Interviewer: The target is a DUF3052 domain-containing protein from Pseudomonadota: MKSLLDKLGFKPGMTGWVRNRPAAFDETLNLPDTIPDGPADLILSFVTGQDEIAAALDGAMPYYARGGRLWFAYPKKSGSVPSDITRDHGWTALADAGLLAVTQIALDDDWSALRFRYRDEIARLTRKGEAGQSQAA

The starting binder is a nanobody, numbered sequentially along its chain: QVQLQESGGGLVQAGGSLRLSCKASGIILSINQITWYRQAPGKERELVALIGPEGYTYTVDSVKGRFTISRDNVQNTVYLEMNNLKPEDTAVYYCNALDAVERKFYWGQGTQVTVSS

The two are predicted to dock like this:
């Protein structure tokens, strides 16, 4: 059984930062929740509504280095947490910043997470035989 | 020795314009992420705008449409063009470089911007 950290792509030696972690994830997403001193290899921000996404991006984006893992966790439609966010709706702030969703995973019955990458990083990875979109999909 | 030096701050009336510069030595700004932050008295430092190595820019909602970040690769300088300035834009403005290779942040000393009503 894969851990949540494995599903998020967290590997030994990486720095991680989780933001607004629900208590239910304290053990399974046991990453630092304080502002890091430098860039983080994996950033996971929990958001509940569309009105939180721009502020969550503002806080995370300066610490995201290219090639890293930038994740946003949001409530599932099938879960118990109400939200106006879906996989395809609510993410215009990230799109305006040049970030596109490339991977979705389930964290539990109530939460999904989307990974974002810079648009130009995706285009660079789609060269012959290195197509990140085809591999991620 | 990495050094970042901000300049271009000063006193300006509301509605006015300023251009801040962040000139670097010891680091190439064109291949790194450069961020402008600001800090008003009694407040936490906040993001204003950033520019990535491939030229993507991000500007926070409170200054969107008024502030533009840009880069001059020949001069190794990043700019923040600030238009239609408001008293609430008054702050010390800081330049920050994210060196992805060294995994370090570098900070300038800041430049004061004061907008009078």
């Amino acid at each position: 059984m894969k851990s949540l950290l494995d599903k998020l792509g967290f590997k030994p030696g990486m720095t991680g930062w989780v933001r607004n972690r629900p208590a239910a994830f304290d053990e399974t997403l046991n990453l630092p929740d304080t502002i890091p001193d430098g860039p983080a290899d994996l950033i996971l921000s929990f958001v509940t509504g569309q009105d939180e996404i721009a502020a969550a991006l503002d806080g995370a984006m300066p610490y995201y280095a290219r090639g890293g893992r930038l994740w946003f966790a949001y409530p599932k439609k099938s879960g118990s947490v109400p939200s106006d966010i879906t996989r395809d709706h609510g993410w215009t702030a990230l799109a305006d910043a040049g970030l596109l969703a490339v991977t979705q995973i389930a964290l539990d019955d109530d939460w999904s997470a989307l990974r974002f990458r810079y648009r130009d990083e995706i285009a660079r990875l789609t060269r012959k035989g290195e197509a990140g979109q085809s591999q991620a999909a | 020795q990495v050094q970042l030096q901000e300049s271009g701050g000063g006193l300006v009336q509301a509605g006015g314009s300023l251009r801040l510069s962040c000139k670097a030595s010891g680091i190439i700004l064109s291949i790194n992420q450069i961020t402008w932050y600001r800090q008003a008295p009694g407040k936490e430092r906040e993001l204003v705008a950033l520019i990535g190595p491939e030229g993507y820019t991000y500007t926070v909602d409170s200054v969107k449409g008024r502030f533009t970040i840009s880069r001059d690769n020949v001069q190794n300088t990043v700019y923040l063009e600030m238009n239609n300035l408001k008293p609430e834009d008054t702050a010390v403005y800081y330049c920050n470089a994210l060196d992805a290779v060294e995994r370090k942040f570098y900070w300038g000393q800041g430049t004061q911007v004061t907008v009078s009503s």

How does it sit?

Designer: The binder's CDR2 and nearby framework cover the target's helical Leu57, Asp58, Met61 and Pro62 and reach Arg119 and Asp120. CDR3 lies against the target's Asp37 to Asp41 loop. All structures and outcomes here are computed, with no experimental backing.

Interviewer: Take that design as the template. Would the Arg103Ala mutant lose grip on the target?

Designer: Yes, its predicted grip loosens sharply, and no reliable pose emerges. In CDR3, Arg103 rests on the target's Pro39 and forms a salt bridge with Asp41. Alanine has neither the reach nor the charge, which probably explains the loss.

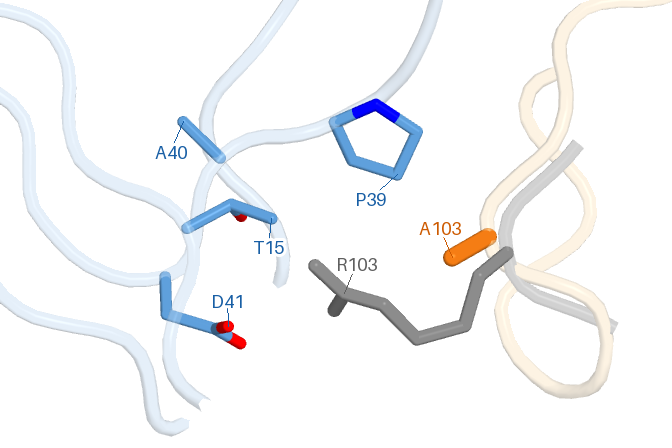
Arg103Ala near the target's Pro39 and Asp41, with the old side chain gray, the new one orange and target residues blue. The close-ups each come from a single predicted structure, whose polar contacts are dashed; the text goes by what most predictions agree on, which may be fewer bonds.

Interviewer: What's the binding outcome of Tyr56His + Leu98Asp?

Designer: A large predicted reduction, with no dependable pose. Tyr56 in CDR2 lies against the target's Gly98 and Arg119, and Leu98 in CDR3 against its Pro39 and Ala65. Histidine offers a smaller ring and aspartate puts charge on a nonpolar patch, so either could be responsible.

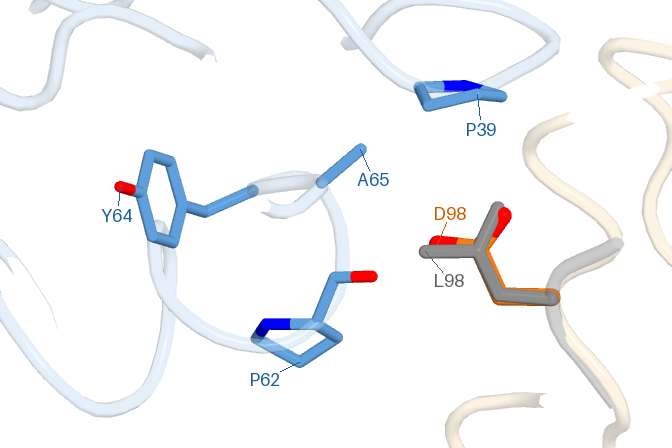
Leu98Asp near the target's Pro39 and Ala65.

Interviewer: Say what Glu54Thr + Phe105Ile does to the interaction.

Designer: It is predicted to loosen it greatly, leaving the pose uncertain. Threonine removes a CDR2 negative charge beside the target's Asp120. But Phe105 in CDR3 spans the target's Asp37, Gly38, Pro39 and Tyr63, and isoleucine may be a poor replacement for that broad ring.

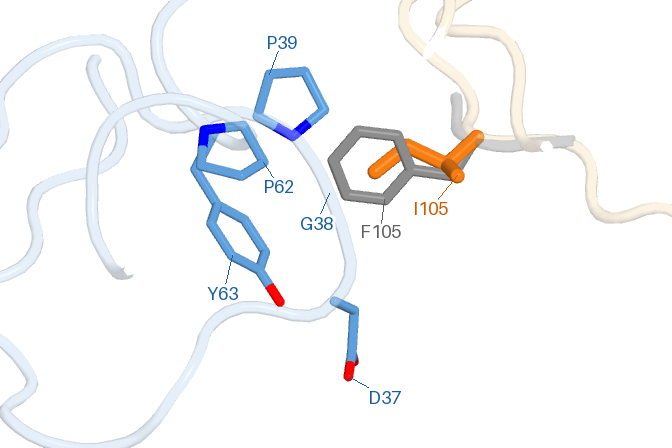
Phe105Ile beside the target's Asp37, Gly38, Pro39 and Tyr63.

Interviewer: Would Leu98Phe + Arg103Gln bind weaker than the template, or stronger?

Designer: Much weaker, the prediction says, with no settled pose. Glutamine cannot form a salt bridge with the target's Asp41, and phenylalanine may crowd its Pro39 and Ala65. The two effects can't be separated.

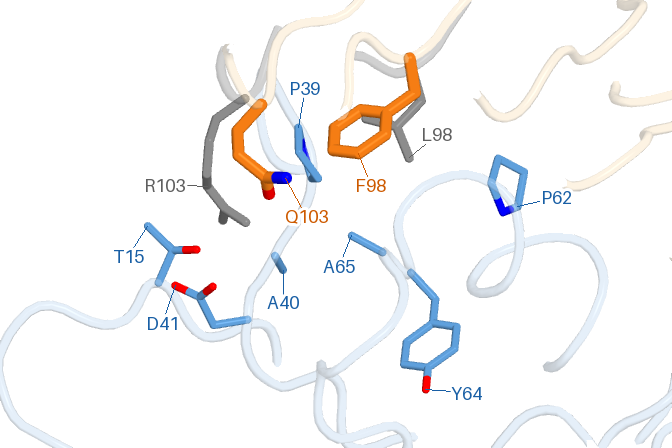
Leu98Phe + Arg103Gln near the target's Pro39, Asp41 and Ala65.

Interviewer: Does Lys104Trp weaken or strengthen the association?

Designer: It weakens it severely in the model, which finds no convincing pose. Lys104 only grazes the target's Pro39, so contacts don't explain this. A bulky ring might disturb CDR3 between the binder's Arg103 and Phe105.

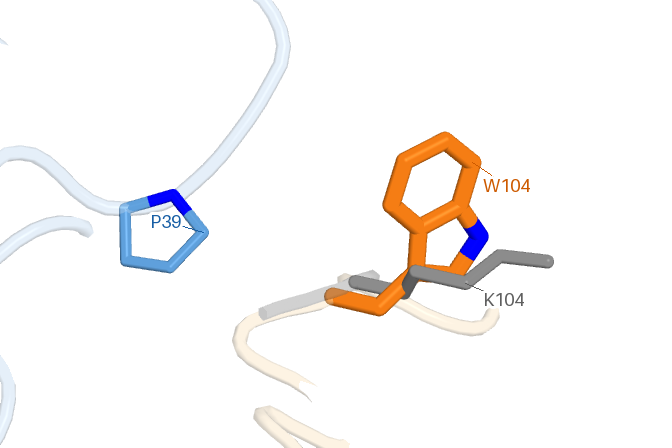
Lys104Trp near the target's Pro39.

Interviewer: Would Ile34Thr + Glu54Gly lose grip?

Designer: No, its predicted grip tightens. Position 34 in CDR1 makes no lasting target contact with either side chain. Glu54 presses against the target's like-charged Asp120, whereas glycine just brushes Asp120 and Arg66. Relief of repulsion is plausible, though neither substitution is isolated. This mutant becomes the template.

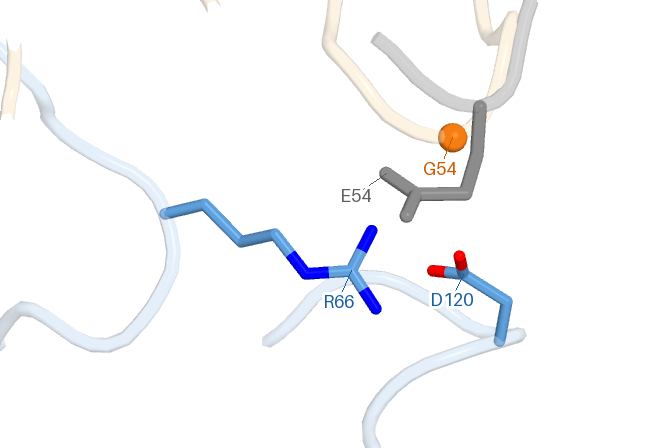
Glu54Gly near the target's Arg66 and Asp120.

Interviewer: What's the outcome of Ile31Glu?

Designer: A predicted improvement, which the contacts don't explain. Neither side chain at this CDR1 position steadily touches the target, and the binder's Gln33 even loses its hydrogen bond to the target's Pro62 backbone. Glu31 joins the template.

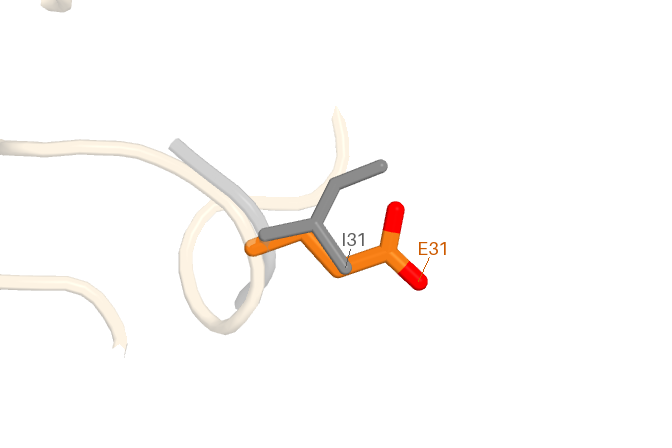
Ile31Glu, with no target residue close enough to draw.

Interviewer: What does Tyr58Ser do to the interaction?

Designer: It loosens the modelled interaction. Tyr58 in CDR2 lies against the target's Leu57, Asp58 and Ala97, and hydrogen bonds to Asp58 and the Ala54 backbone. Serine keeps only the Asp58 bond, and the pose shifts, trading several contacts elsewhere. The ring's packing seems to matter, so tyrosine stays.

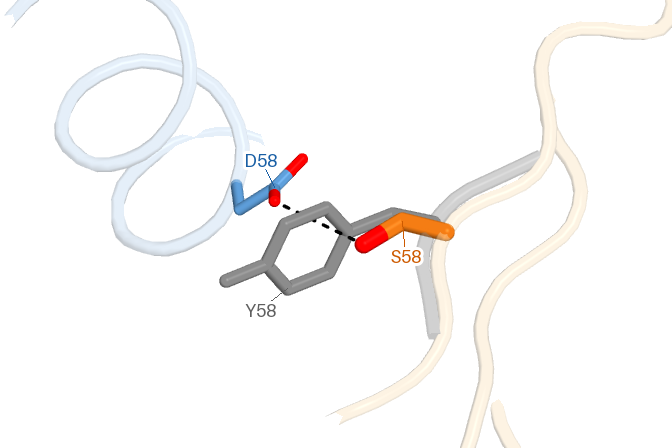
Tyr58Ser beside the target's Asp58.

Interviewer: Would Glu102Arg bind weaker or stronger?

Designer: Probably neither; the predictions are roughly equal. This CDR3 position has no persistent target contact with either charge. The binder's Leu98 gains a contact with the target's Tyr63 to no clear benefit, and the template keeps Glu102.

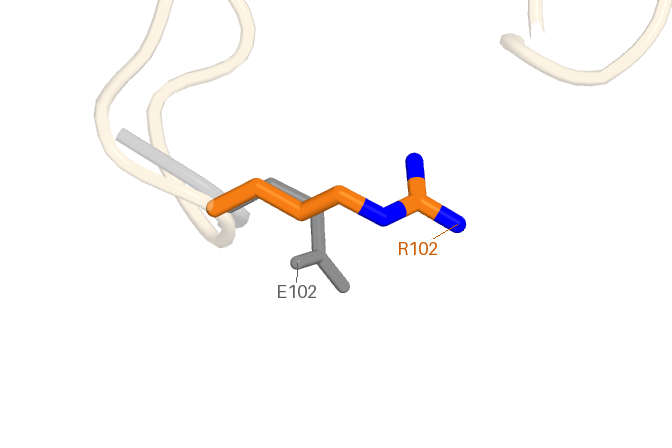
Glu102Arg, with no target residue close enough to draw.

Interviewer: Does Gln33Leu weaken or strengthen the association?

Designer: It is predicted to weaken it greatly, and no trustworthy pose remains. In this template, Gln33 of CDR1 hydrogen bonds to the backbone of the target's Met61. Leucine is similar in size but cannot make that bond, which suggests a polar anchor is needed.

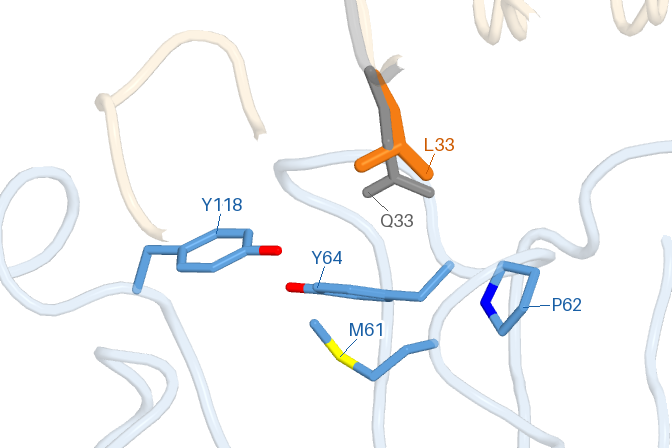
Gln33Leu near the target's Met61 and Pro62.

Interviewer: Would Leu98Gly + Phe105Leu lose grip?

Designer: Yes, badly by prediction, and the pose is unresolved. Glycine removes the side chain against the target's Pro39 and Ala65, while leucine replaces the ring over its Asp37 to Pro39 and Tyr63. Together they probably strip too much nonpolar surface from CDR3.

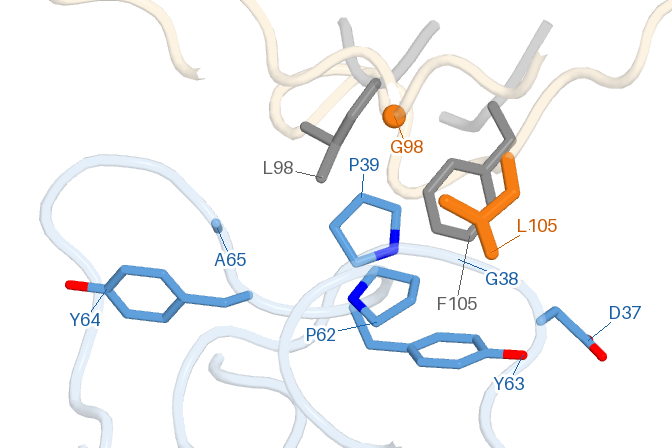
Leu98Gly + Phe105Leu near the target's Pro39, Tyr63 and Ala65.

Interviewer: What's the outcome of Pro53Leu?

Designer: A large reduction in predicted binding. Both side chains lean on the target's Arg66, so the contacts offer no explanation. Proline's rigid ring may hold the CDR2 turn in shape.

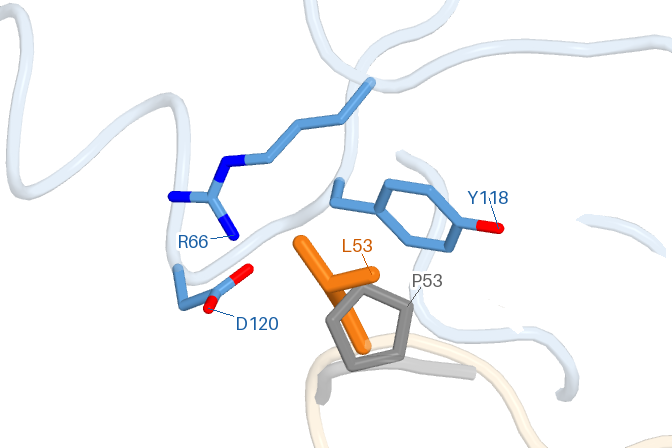
Pro53Leu near the target's Arg66, Tyr118 and Asp120.

Interviewer: Say what Gln33Leu + Gly54His does.

Designer: It greatly loosens the computed interaction, with no clear pose. Leucine again forfeits the bond to the target's Met61, and histidine adds bulk near its Arg66 and Asp120. Gln33Leu is very damaging alone, so this says little about histidine.

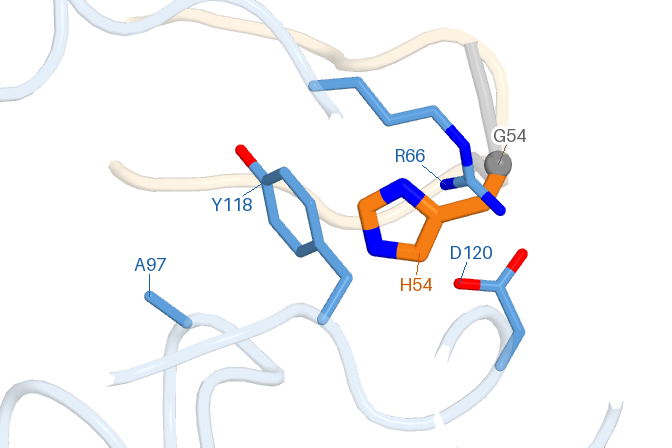
Gly54His near the target's Arg66 and Asp120.

Interviewer: Would Gly52Ala + Tyr58His bind weaker or stronger?

Designer: Stronger, according to the prediction. Gly52 in CDR2 has no steady contact, but alanine's methyl reaches the target's Tyr118. His58 gives up the bond to the target's Ala54, keeps the one to Asp58, and sits against Leu57, Met61 and Ala97. Unlike serine, it still offers a ring. The binder's Leu50 also picks up the target's Pro62. Either substitution could drive the gain, and both enter the template.

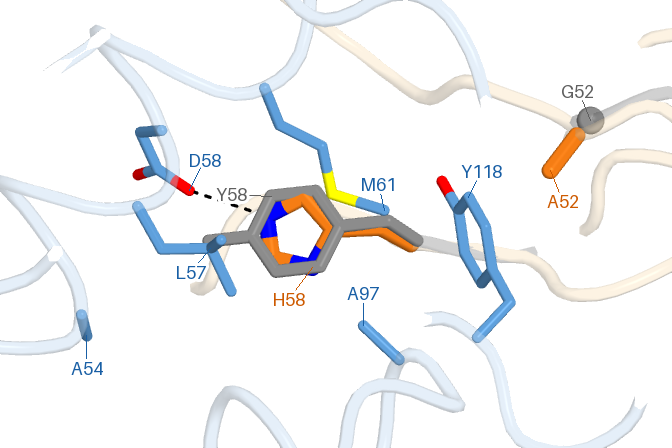
Gly52Ala + Tyr58His among the target's Leu57, Asp58, Met61, Ala97 and Tyr118.

Interviewer: Does Leu50Tyr + Phe105Ile weaken or strengthen the association?

Designer: It weakens it heavily in the model. Tyr50 in CDR2 keeps the target's Met61 but loses Pro62, while Ile105 keeps Gly38 and Tyr63 but loses Asp37 and Pro39. The binder's Leu47 and His58 also shed contacts. A new hydrogen bond from Arg103 to the target's Thr15 apparently cannot offset the poorer packing.

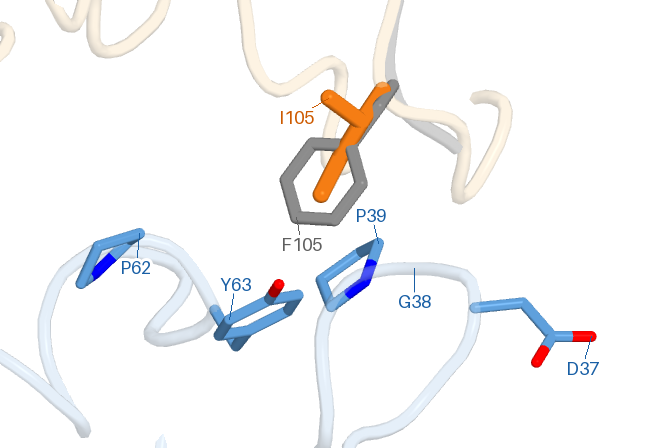
Phe105Ile near the target's Asp37, Gly38, Pro39 and Tyr63.

Interviewer: Would Gly54Ser lose grip?

Designer: Yes, its predicted grip loosens. Serine gains a hydrogen bond to the target's Asp120, which glycine hardly touches. However, the binder's Tyr56 loses its bond to the Asp120 backbone, and Pro53 comes off the target's Arg66. Glycine may let the turn seat those neighbours better.

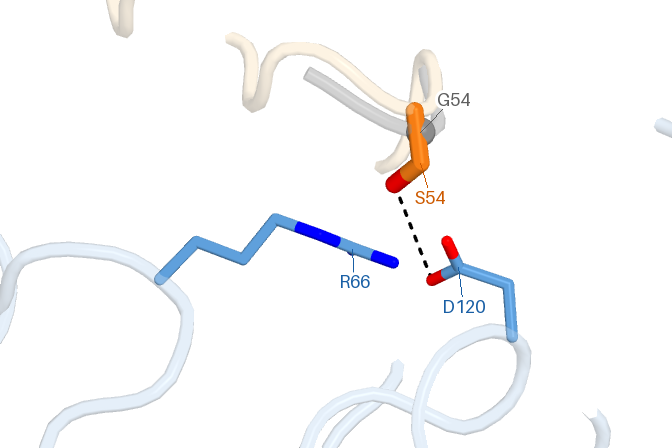
Gly54Ser near the target's Arg66 and Asp120.

Interviewer: Which design comes out best overall?

Designer: The one carrying Ile31Glu + Ile34Thr + Gly52Ala + Glu54Gly + Tyr58His. Its predicted binding is far better than the starting design's, and its interface is modelled with confidence: QVQLQESGGGLVQAGGSLRLSCKASGIILSENQTTWYRQAPGKERELVALIAPGGYTHTVDSVKGRFTISRDNVQNTVYLEMNNLKPEDTAVYYCNALDAVERKFYWGQGTQVTVSS

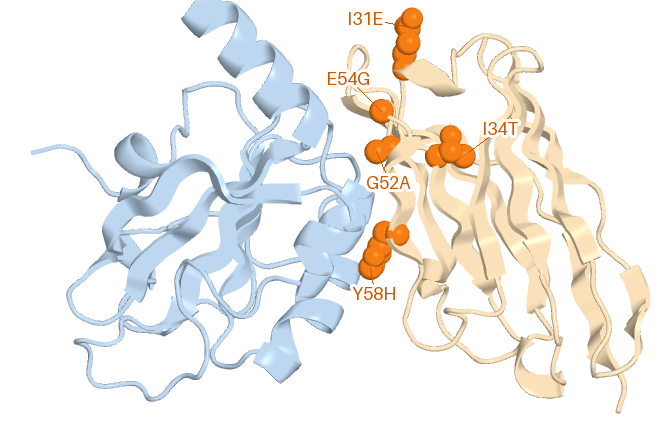
The final complex, with the target pale blue, the binder pale orange and side chains that differ from the start as orange spheres.

Interviewer: What does this target want from a binder?

Designer: The predictions favor nonpolar cover for the target's Met61 and Pro62, supplied by the binder's Leu47 and Leu50, with a polar Gln33 bonding to the backbone there. At binder position 58 they favor a ring that can also hydrogen bond to the target's Asp58.

Around the target's Arg66 and Tyr118 to Asp120, they favor a compact CDR2 turn of Ala52, Pro53 and Gly54, with Tyr56 alongside. In CDR3, they favor a positive Arg103 for the target's Asp41, and hydrophobic Leu98 and aromatic Phe105 around its Pro39, though those two are only ever changed in pairs with other substitutions. The binder's Glu31 is favored for reasons the contacts don't reveal.

They disfavor removing the charge at binder position 103, leucine at 33 or 53, tryptophan at 104, serine at 54 or 58, and probably an acid facing the target's Asp120. An extra hydrogen bond is no predicted gain if it unseats the neighbouring contacts.